# Binder replacements against a Streptomyces DUF6907 protein

The target is a DUF6907 domain-containing protein from Streptomyces.

Target sequence: MTAPRTVTVYTADHGDVTMPEPSWCTGVHPAEGYRVDIEHQAEEIELTVETPCHGPVVVAKAGLLQRPFAEIGPKAPLVMVEFDELHEYDSESLGGLLDSLVAWAIGPMHQLHERLRLLEDAQ

Starting binder: GDKYIDYLKMKIKYFEKLAEKYKDKSPEIAAFINSVISEIKKKLYIYEKNGYTEPEAYRFVQKIYAARRKIQRMIRKYEKENKGKGGKKKKNK

This is the structural model for those sequences.
Amino acid sequence: MTAPRTVTVYTADHGDVTMPEPSWCTGVHPAEGYRVDIEHQAEEIELTVETPCHGPVVVAKAGLLQRPFAEIGPKAPLVMVEFDELHEYDSESLGGLLDSLVAWAIGPMHQLHERLRLLEDAQ
Amino acid sequence: GDKYIDYLKMKIKYFEKLAEKYKDKSPEIAAFINSVISEIKKKLYIYEKNGYTEPEAYRFVQKIYAARRKIQRMIRKYEKENKGKGGKKKKNK
């Protein structure tokens, strides 16, 4: 048996707003924002690769998010995907990037896609 | 009201308050926030003068979301680097 978790977020325009806290949300909600901007955020899944000049770098991030009170864009859960800036690779590190991309796609990104589909179906 | 115009105006106010909070704590964070404010003000001017299409405005709102997330990461890093020193300070006596 699981009781719904709730969170209260102070907003500049609507005072305290109480809402369900999704199980995937980290619980970080900055105060003194506006109700339309309230955002649930999951821990990000990161794609980290080794580079010749800078060692390990994070080249992509993804994660669940939701803006339950948005007036612009969907209120439903979404996945954000962020790709980082330019990086340089030699043949060995480019091979590592390729292997990591495949692993990231079939592993954590695939799982994230399935989680998003389940959240959409549960509406 | 116009929900995109209203949203841009609201975000300018939000970011101006946030930049003021970090003005003396981290000039780097404040400068980045001010650059975001400048971009929003330019778009607001253009949209009010010339209008906009919804896909265009929505893409810009997504840029604001991305900028906010980057600012959150910068603030989190600042707070970790200044743990135990900056947590007790109050501005404005």

All structures and binding effects here are computed, not measured.

## K11F + V61I

Q: Is K11F + V61I predicted to raise binding?

A: No; predicted binding is about flat. On binder helix 1, Phe11 trades lysine's salt bridge to target Asp37 for packing. On helix 3, Ile61 loses valine's contact with target Ile72. Binder Tyr7 and Tyr65 switch hydrogen-bond partners, perhaps compensating. The starting binder remains the parent sequence.

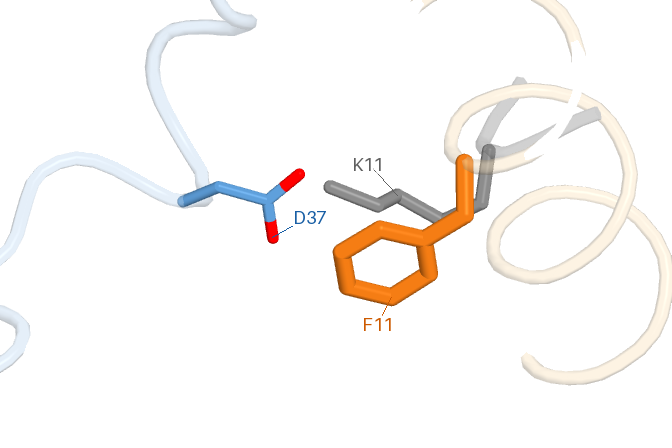
K11F beside target Asp37, with the old side chain gray, the new one orange and the target blue. Each close-up shows one of several predicted models, with close polar atoms joined by dashes; the text counts only contacts that most of the models share.

## Y7W + Y65R

Q: How would Y7W + Y65R change engagement with the target?

A: It strengthens predicted engagement and becomes the parent sequence. Trp7, on helix 1, keeps tyrosine's hydrogen bond to target Asp37 and packing on Ile72, but stops packing on Val36 and Asp37. Arg65, on helix 3, still hydrogen-bonds to the target's Ile72 backbone and lies against Arg67, despite their like charges. These contacts do not explain the gain.

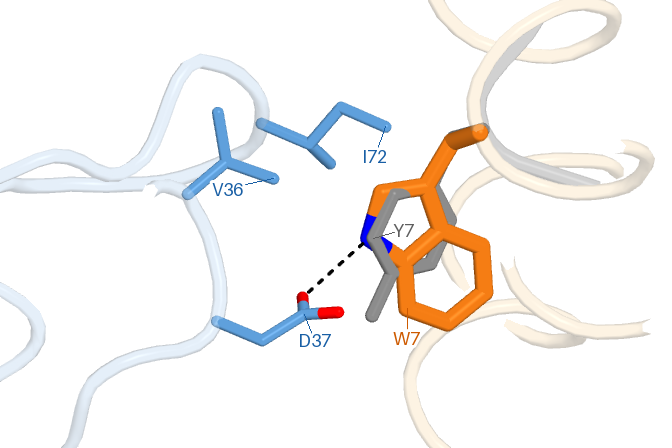
Y7W with target Val36, Asp37 and Ile72.

## Y4D + R73N

Q: How does the Y4D + R73N candidate stack up against the parent sequence?

A: Behind it in predicted binding. On helix 1, small, charged Asp4 hardly reaches target Ile72, which tyrosine covered, and binder Lys3 also loses that contact. On helix 3, neutral Asn73 gives up arginine's salt bridge to target Glu82. Either loss could matter.

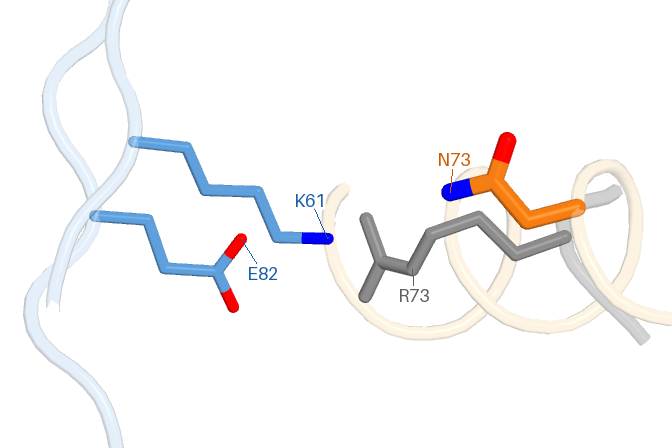
R73N with target Lys61 and Glu82.

## W7Y + R69I

Q: What is the net effect of W7Y + R69I on binding?

A: A predicted net loss. Tyr7 makes the same contacts as tryptophan, while Ile69, on helix 3, only grazes target Met80, where arginine packed. Shorter reach may be responsible, though the smaller ring at position 7 could contribute.

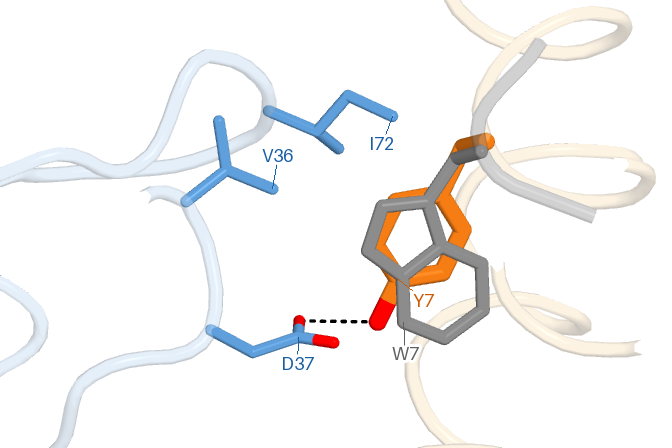
W7Y with target Val36, Asp37 and Ile72.

## Y14F + R69Q

Q: Does Y14F + R69Q weaken or strengthen binding?

A: It weakens it in the model. Lacking the hydroxyl, Phe14 on helix 1 keeps target Gly33 but exchanges Tyr34 for Glu32. Gln69 loses arginine's packing on target Met80 and brings no positive charge to nearby Glu39 and Glu44.

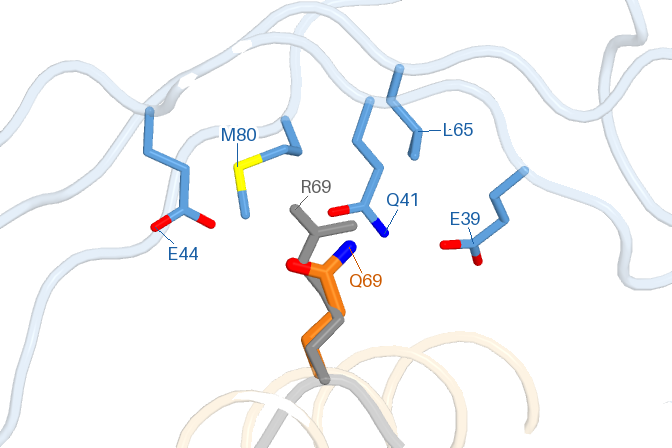
R69Q with target Glu39, Gln41, Glu44, Leu65 and Met80.

## M10K + K11Q

Q: How would binding shift if the binder took on M10K + K11Q?

A: It is predicted to strengthen, and this candidate becomes the parent sequence. On helix 1, Lys10 packs on target Tyr34 as methionine did, while Gln11 replaces the Asp37 salt bridge with a hydrogen bond. Binder Arg68 gains packing on target Asp37, and Arg69 on Gln41. The helices may sit better, but neither replacement can be credited alone.

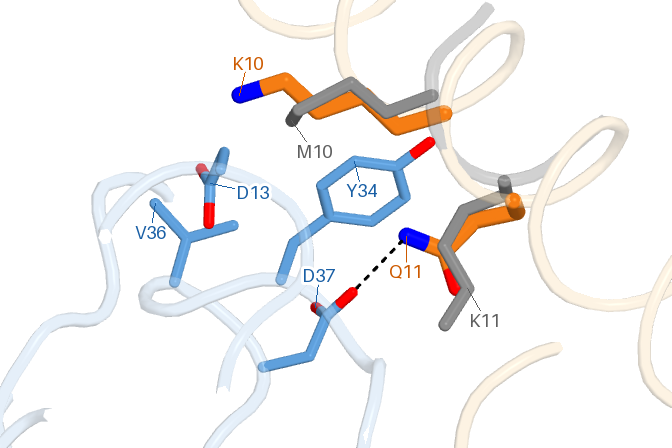
M10K and K11Q with target Asp13, Tyr34, Val36 and Asp37.

## Q11I + R65E

Q: Is Q11I + R65E expected to raise binding?

A: No; it lowers predicted binding sharply. Nonpolar Ile11 cannot hydrogen-bond to target Asp37. Glu65 forms a salt bridge with target Arg67, but loses the Ile72 backbone bond and sits near acidic Asp37 and Glu39. Binder Arg69 also loses its salt bridges. The surrounding negative charge may outweigh the new pairing.

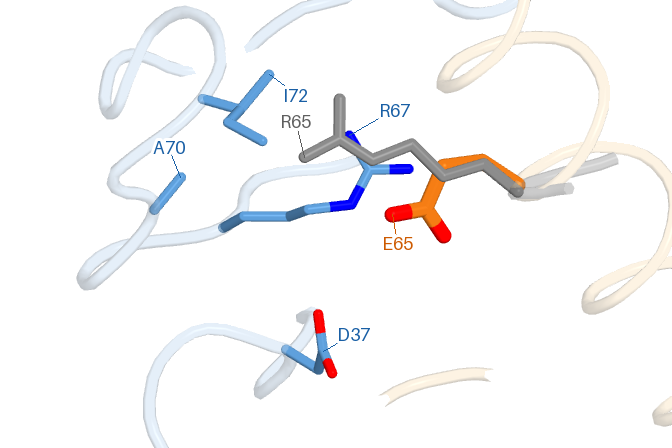
R65E with target Asp37, Arg67, Ala70 and Ile72.

## Y58T + R69Q

Q: How would Y58T + R69Q change engagement with the target?

A: It weakens modelled engagement. Thr58, on helix 3, loses tyrosine's packing on target Ile72. Gln69 hydrogen-bonds to target Glu39 and Gln41, but forfeits arginine's salt bridges to Glu39 and Glu44 and its packing on Met80. Both side chains are probably too short for their former roles.

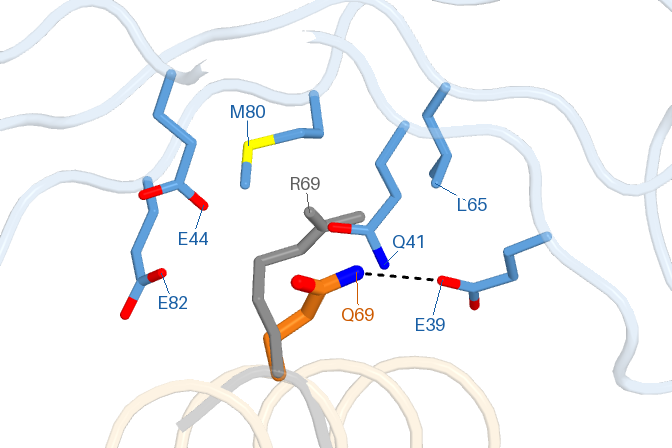
R69Q with target Glu39, Gln41, Glu44, Leu65, Met80 and Glu82.

## Q11R + Y58S

Q: How does the Q11R + Y58S candidate compare with the parent sequence?

A: Far behind it in predicted binding. Arg11 turns the hydrogen bond to target Asp37 into a salt bridge, but little Ser58 no longer reaches Ile72. Binder Tyr14 and Arg68 also stop packing on target Tyr34 and Asp37, respectively. The added charge apparently cannot offset the lost packing.

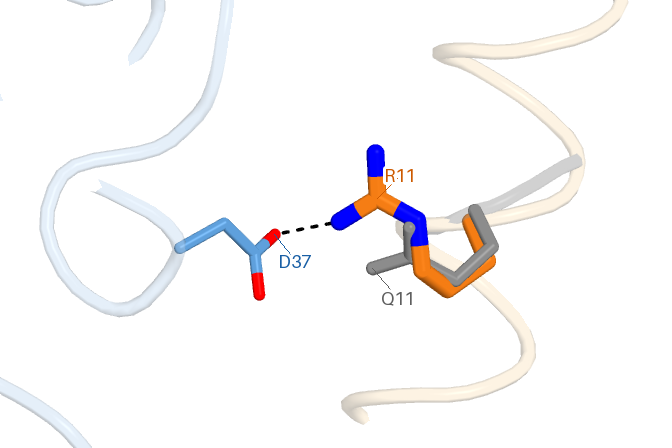
Q11R with target Asp37.

## Y4M + Q72T

Q: What net effect does Y4M + Q72T have on binding?

A: A net loss, by computation. Met4 still packs on target Ile72, although binder Lys3 no longer does. On helix 3, shorter Thr72 loses glutamine's hydrogen bond to target Gln41, and binder Arg69 lets go of target Glu39 and Gln41. Disrupting this polar network may explain the decline.

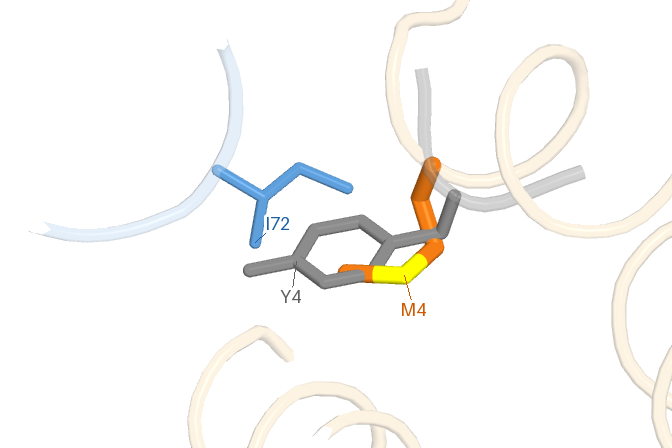
Y4M with target Ile72.

## W7R + K17Y

Q: Does W7R + K17Y weaken or strengthen binding?

A: The prediction is that it weakens it. Arg7 forms a salt bridge with target Asp37 and still packs on Ile72, though without tryptophan's broad ring. On helix 1, Tyr17 trades lysine's salt bridge to target Glu32 for packing, which probably suits an acidic partner less well.

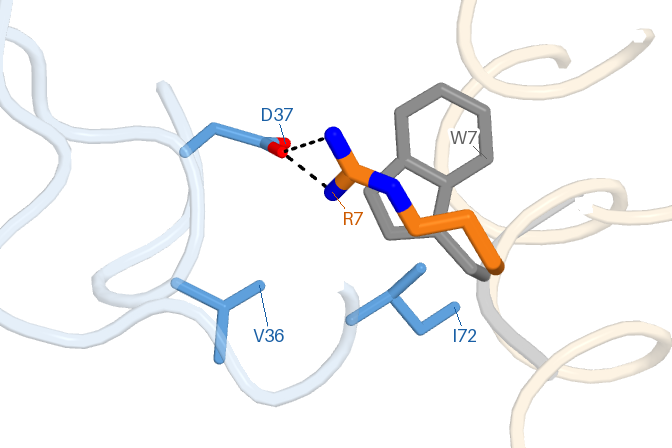
W7R with target Val36, Asp37 and Ile72.

## K13R + R65P

Q: How would binding shift with K13R + R65P?

A: It would likely weaken greatly, the model suggests. On helix 1, Arg13 only brushes target Tyr34, as lysine did. Pro65 still touches target Arg67 but loses the Ile72 backbone bond, and binder Val61 and Arg69 lose packing on target Ile72 and Met80, respectively. Proline donates no hydrogen bond and may distort helix 3.

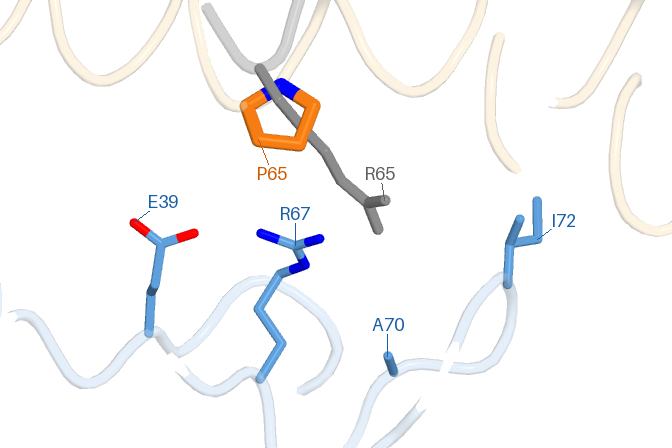
R65P with target Glu39, Arg67, Ala70 and Ile72.

## Y4W + R65Q

Q: Is Y4W + R65Q predicted to raise binding?

A: No; computed binding falls steeply. Trp4 packs on target Ile72 as tyrosine did. Gln65 removes the like-charge pairing with target Arg67 but misses the Ile72 backbone, and binder Arg69 loses target Gln41 and Glu44. Glutamate, proline and glutamine at position 65 all miss that backbone bond, suggesting it matters, though each comes with another replacement.

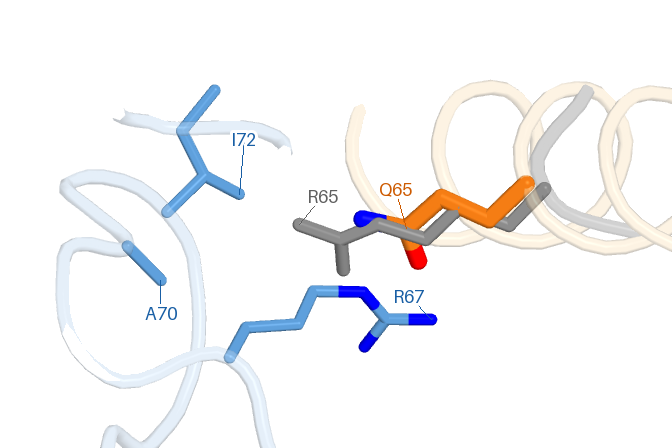
R65Q with target Arg67, Ala70 and Ile72.

## K17E + V61I

Q: How would K17E + V61I change engagement with the target?

A: It is expected to weaken engagement. Glu17 loses lysine's salt bridge to target Glu32, whose charge it now shares. Ile61 packs on target Ile72 like valine and earlier appeared in a roughly level candidate, so the charge reversal is the likelier cause.

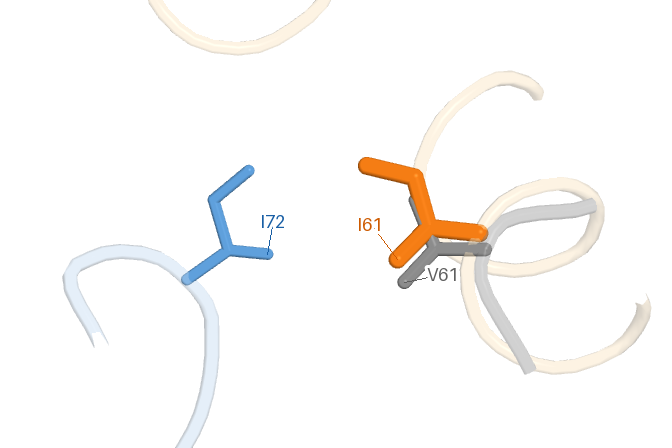
V61I with target Ile72.

## K10L + Q11R

Q: Where does the K10L + Q11R candidate stand against the parent sequence?

A: Far behind it in modelled binding. Leu10 preserves packing on target Tyr34, and Arg11 makes a salt bridge to Asp37 in place of glutamine's hydrogen bond. However, binder Arg68 and Arg69 lose the packing gained with M10K + K11Q. Both Arg11 candidates displace Arg68's packing on Asp37, hinting at crowding, but the contacts do not fully explain so large a drop.

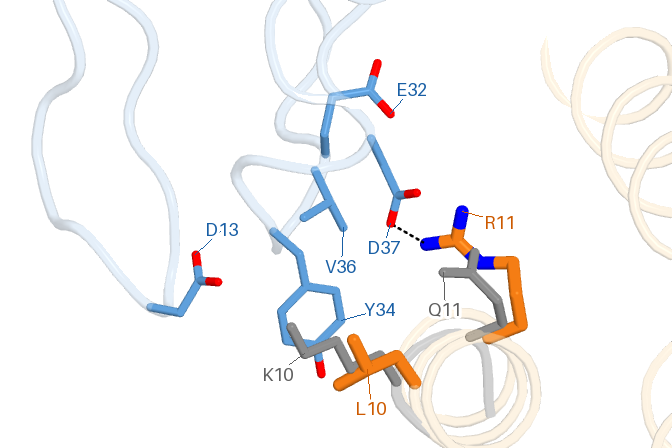
Q11R and K10L with target Asp13, Glu32, Tyr34, Val36 and Asp37.

## K83P + K88S

Q: What is the net effect of K83P + K88S on binding?

A: Essentially none is predicted, and the parent sequence stays. Binder positions 83, on helix 3, and 88, in a loop, have no lasting target contact before or after, which probably explains the tolerance.

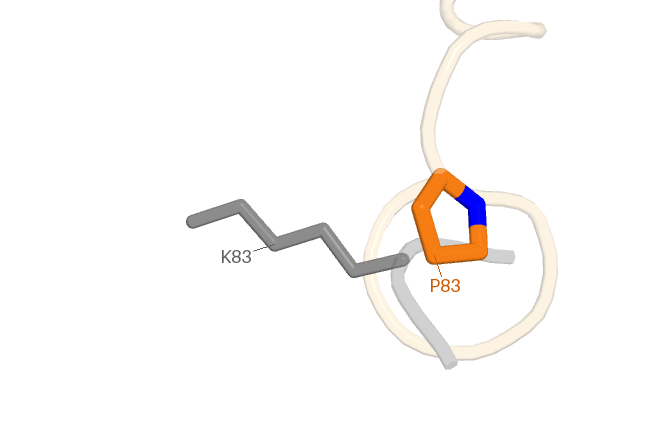
K83P, with no target residue close enough to draw.

## What the predictions favor

The best design carries Y7W + M10K + K11Q + Y65R. Its predicted binding is far better than the starting binder's, and its interface is modelled with confidence.

Final binder: GDKYIDWLKKQIKYFEKLAEKYKDKSPEIAAFINSVISEIKKKLYIYEKNGYTEPEAYRFVQKIRAARRKIQRMIRKYEKENKGKGGKKKKNK

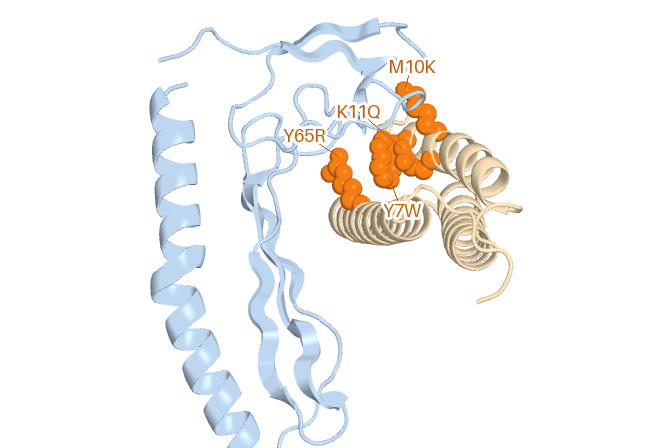
The final complex, with the target pale blue, the binder pale orange and side chains that differ from the start as orange spheres.

Because replacements come in pairs, preferences at single positions are inferences. The predictions favor enclosing target Ile72 with aromatic binder residues at 4, 7 and 58, alongside Val61. They also favor a long hydrogen-bond donor, arginine, at 65 to reach Ile72's backbone, even beside target Arg67.

The target's acidic residues call for well-placed partners: Trp7, Gln11 and Arg68 for Asp37, Lys17 for Glu32, and arginines at 69 and 73 for Glu39, Glu44 and Glu82. Binder Lys10 and Tyr14 cover target Tyr34, while binder Gln72 hydrogen-bonds to target Gln41.

The predictions argue against small side chains at binder position 58, shorter ones at 65, 69, 72 or 73, acidic ones at 4, 17 or 65, and proline at 65. A new salt bridge is no guarantee of improvement, as the candidates with Arg7, Arg11 and Glu65 show.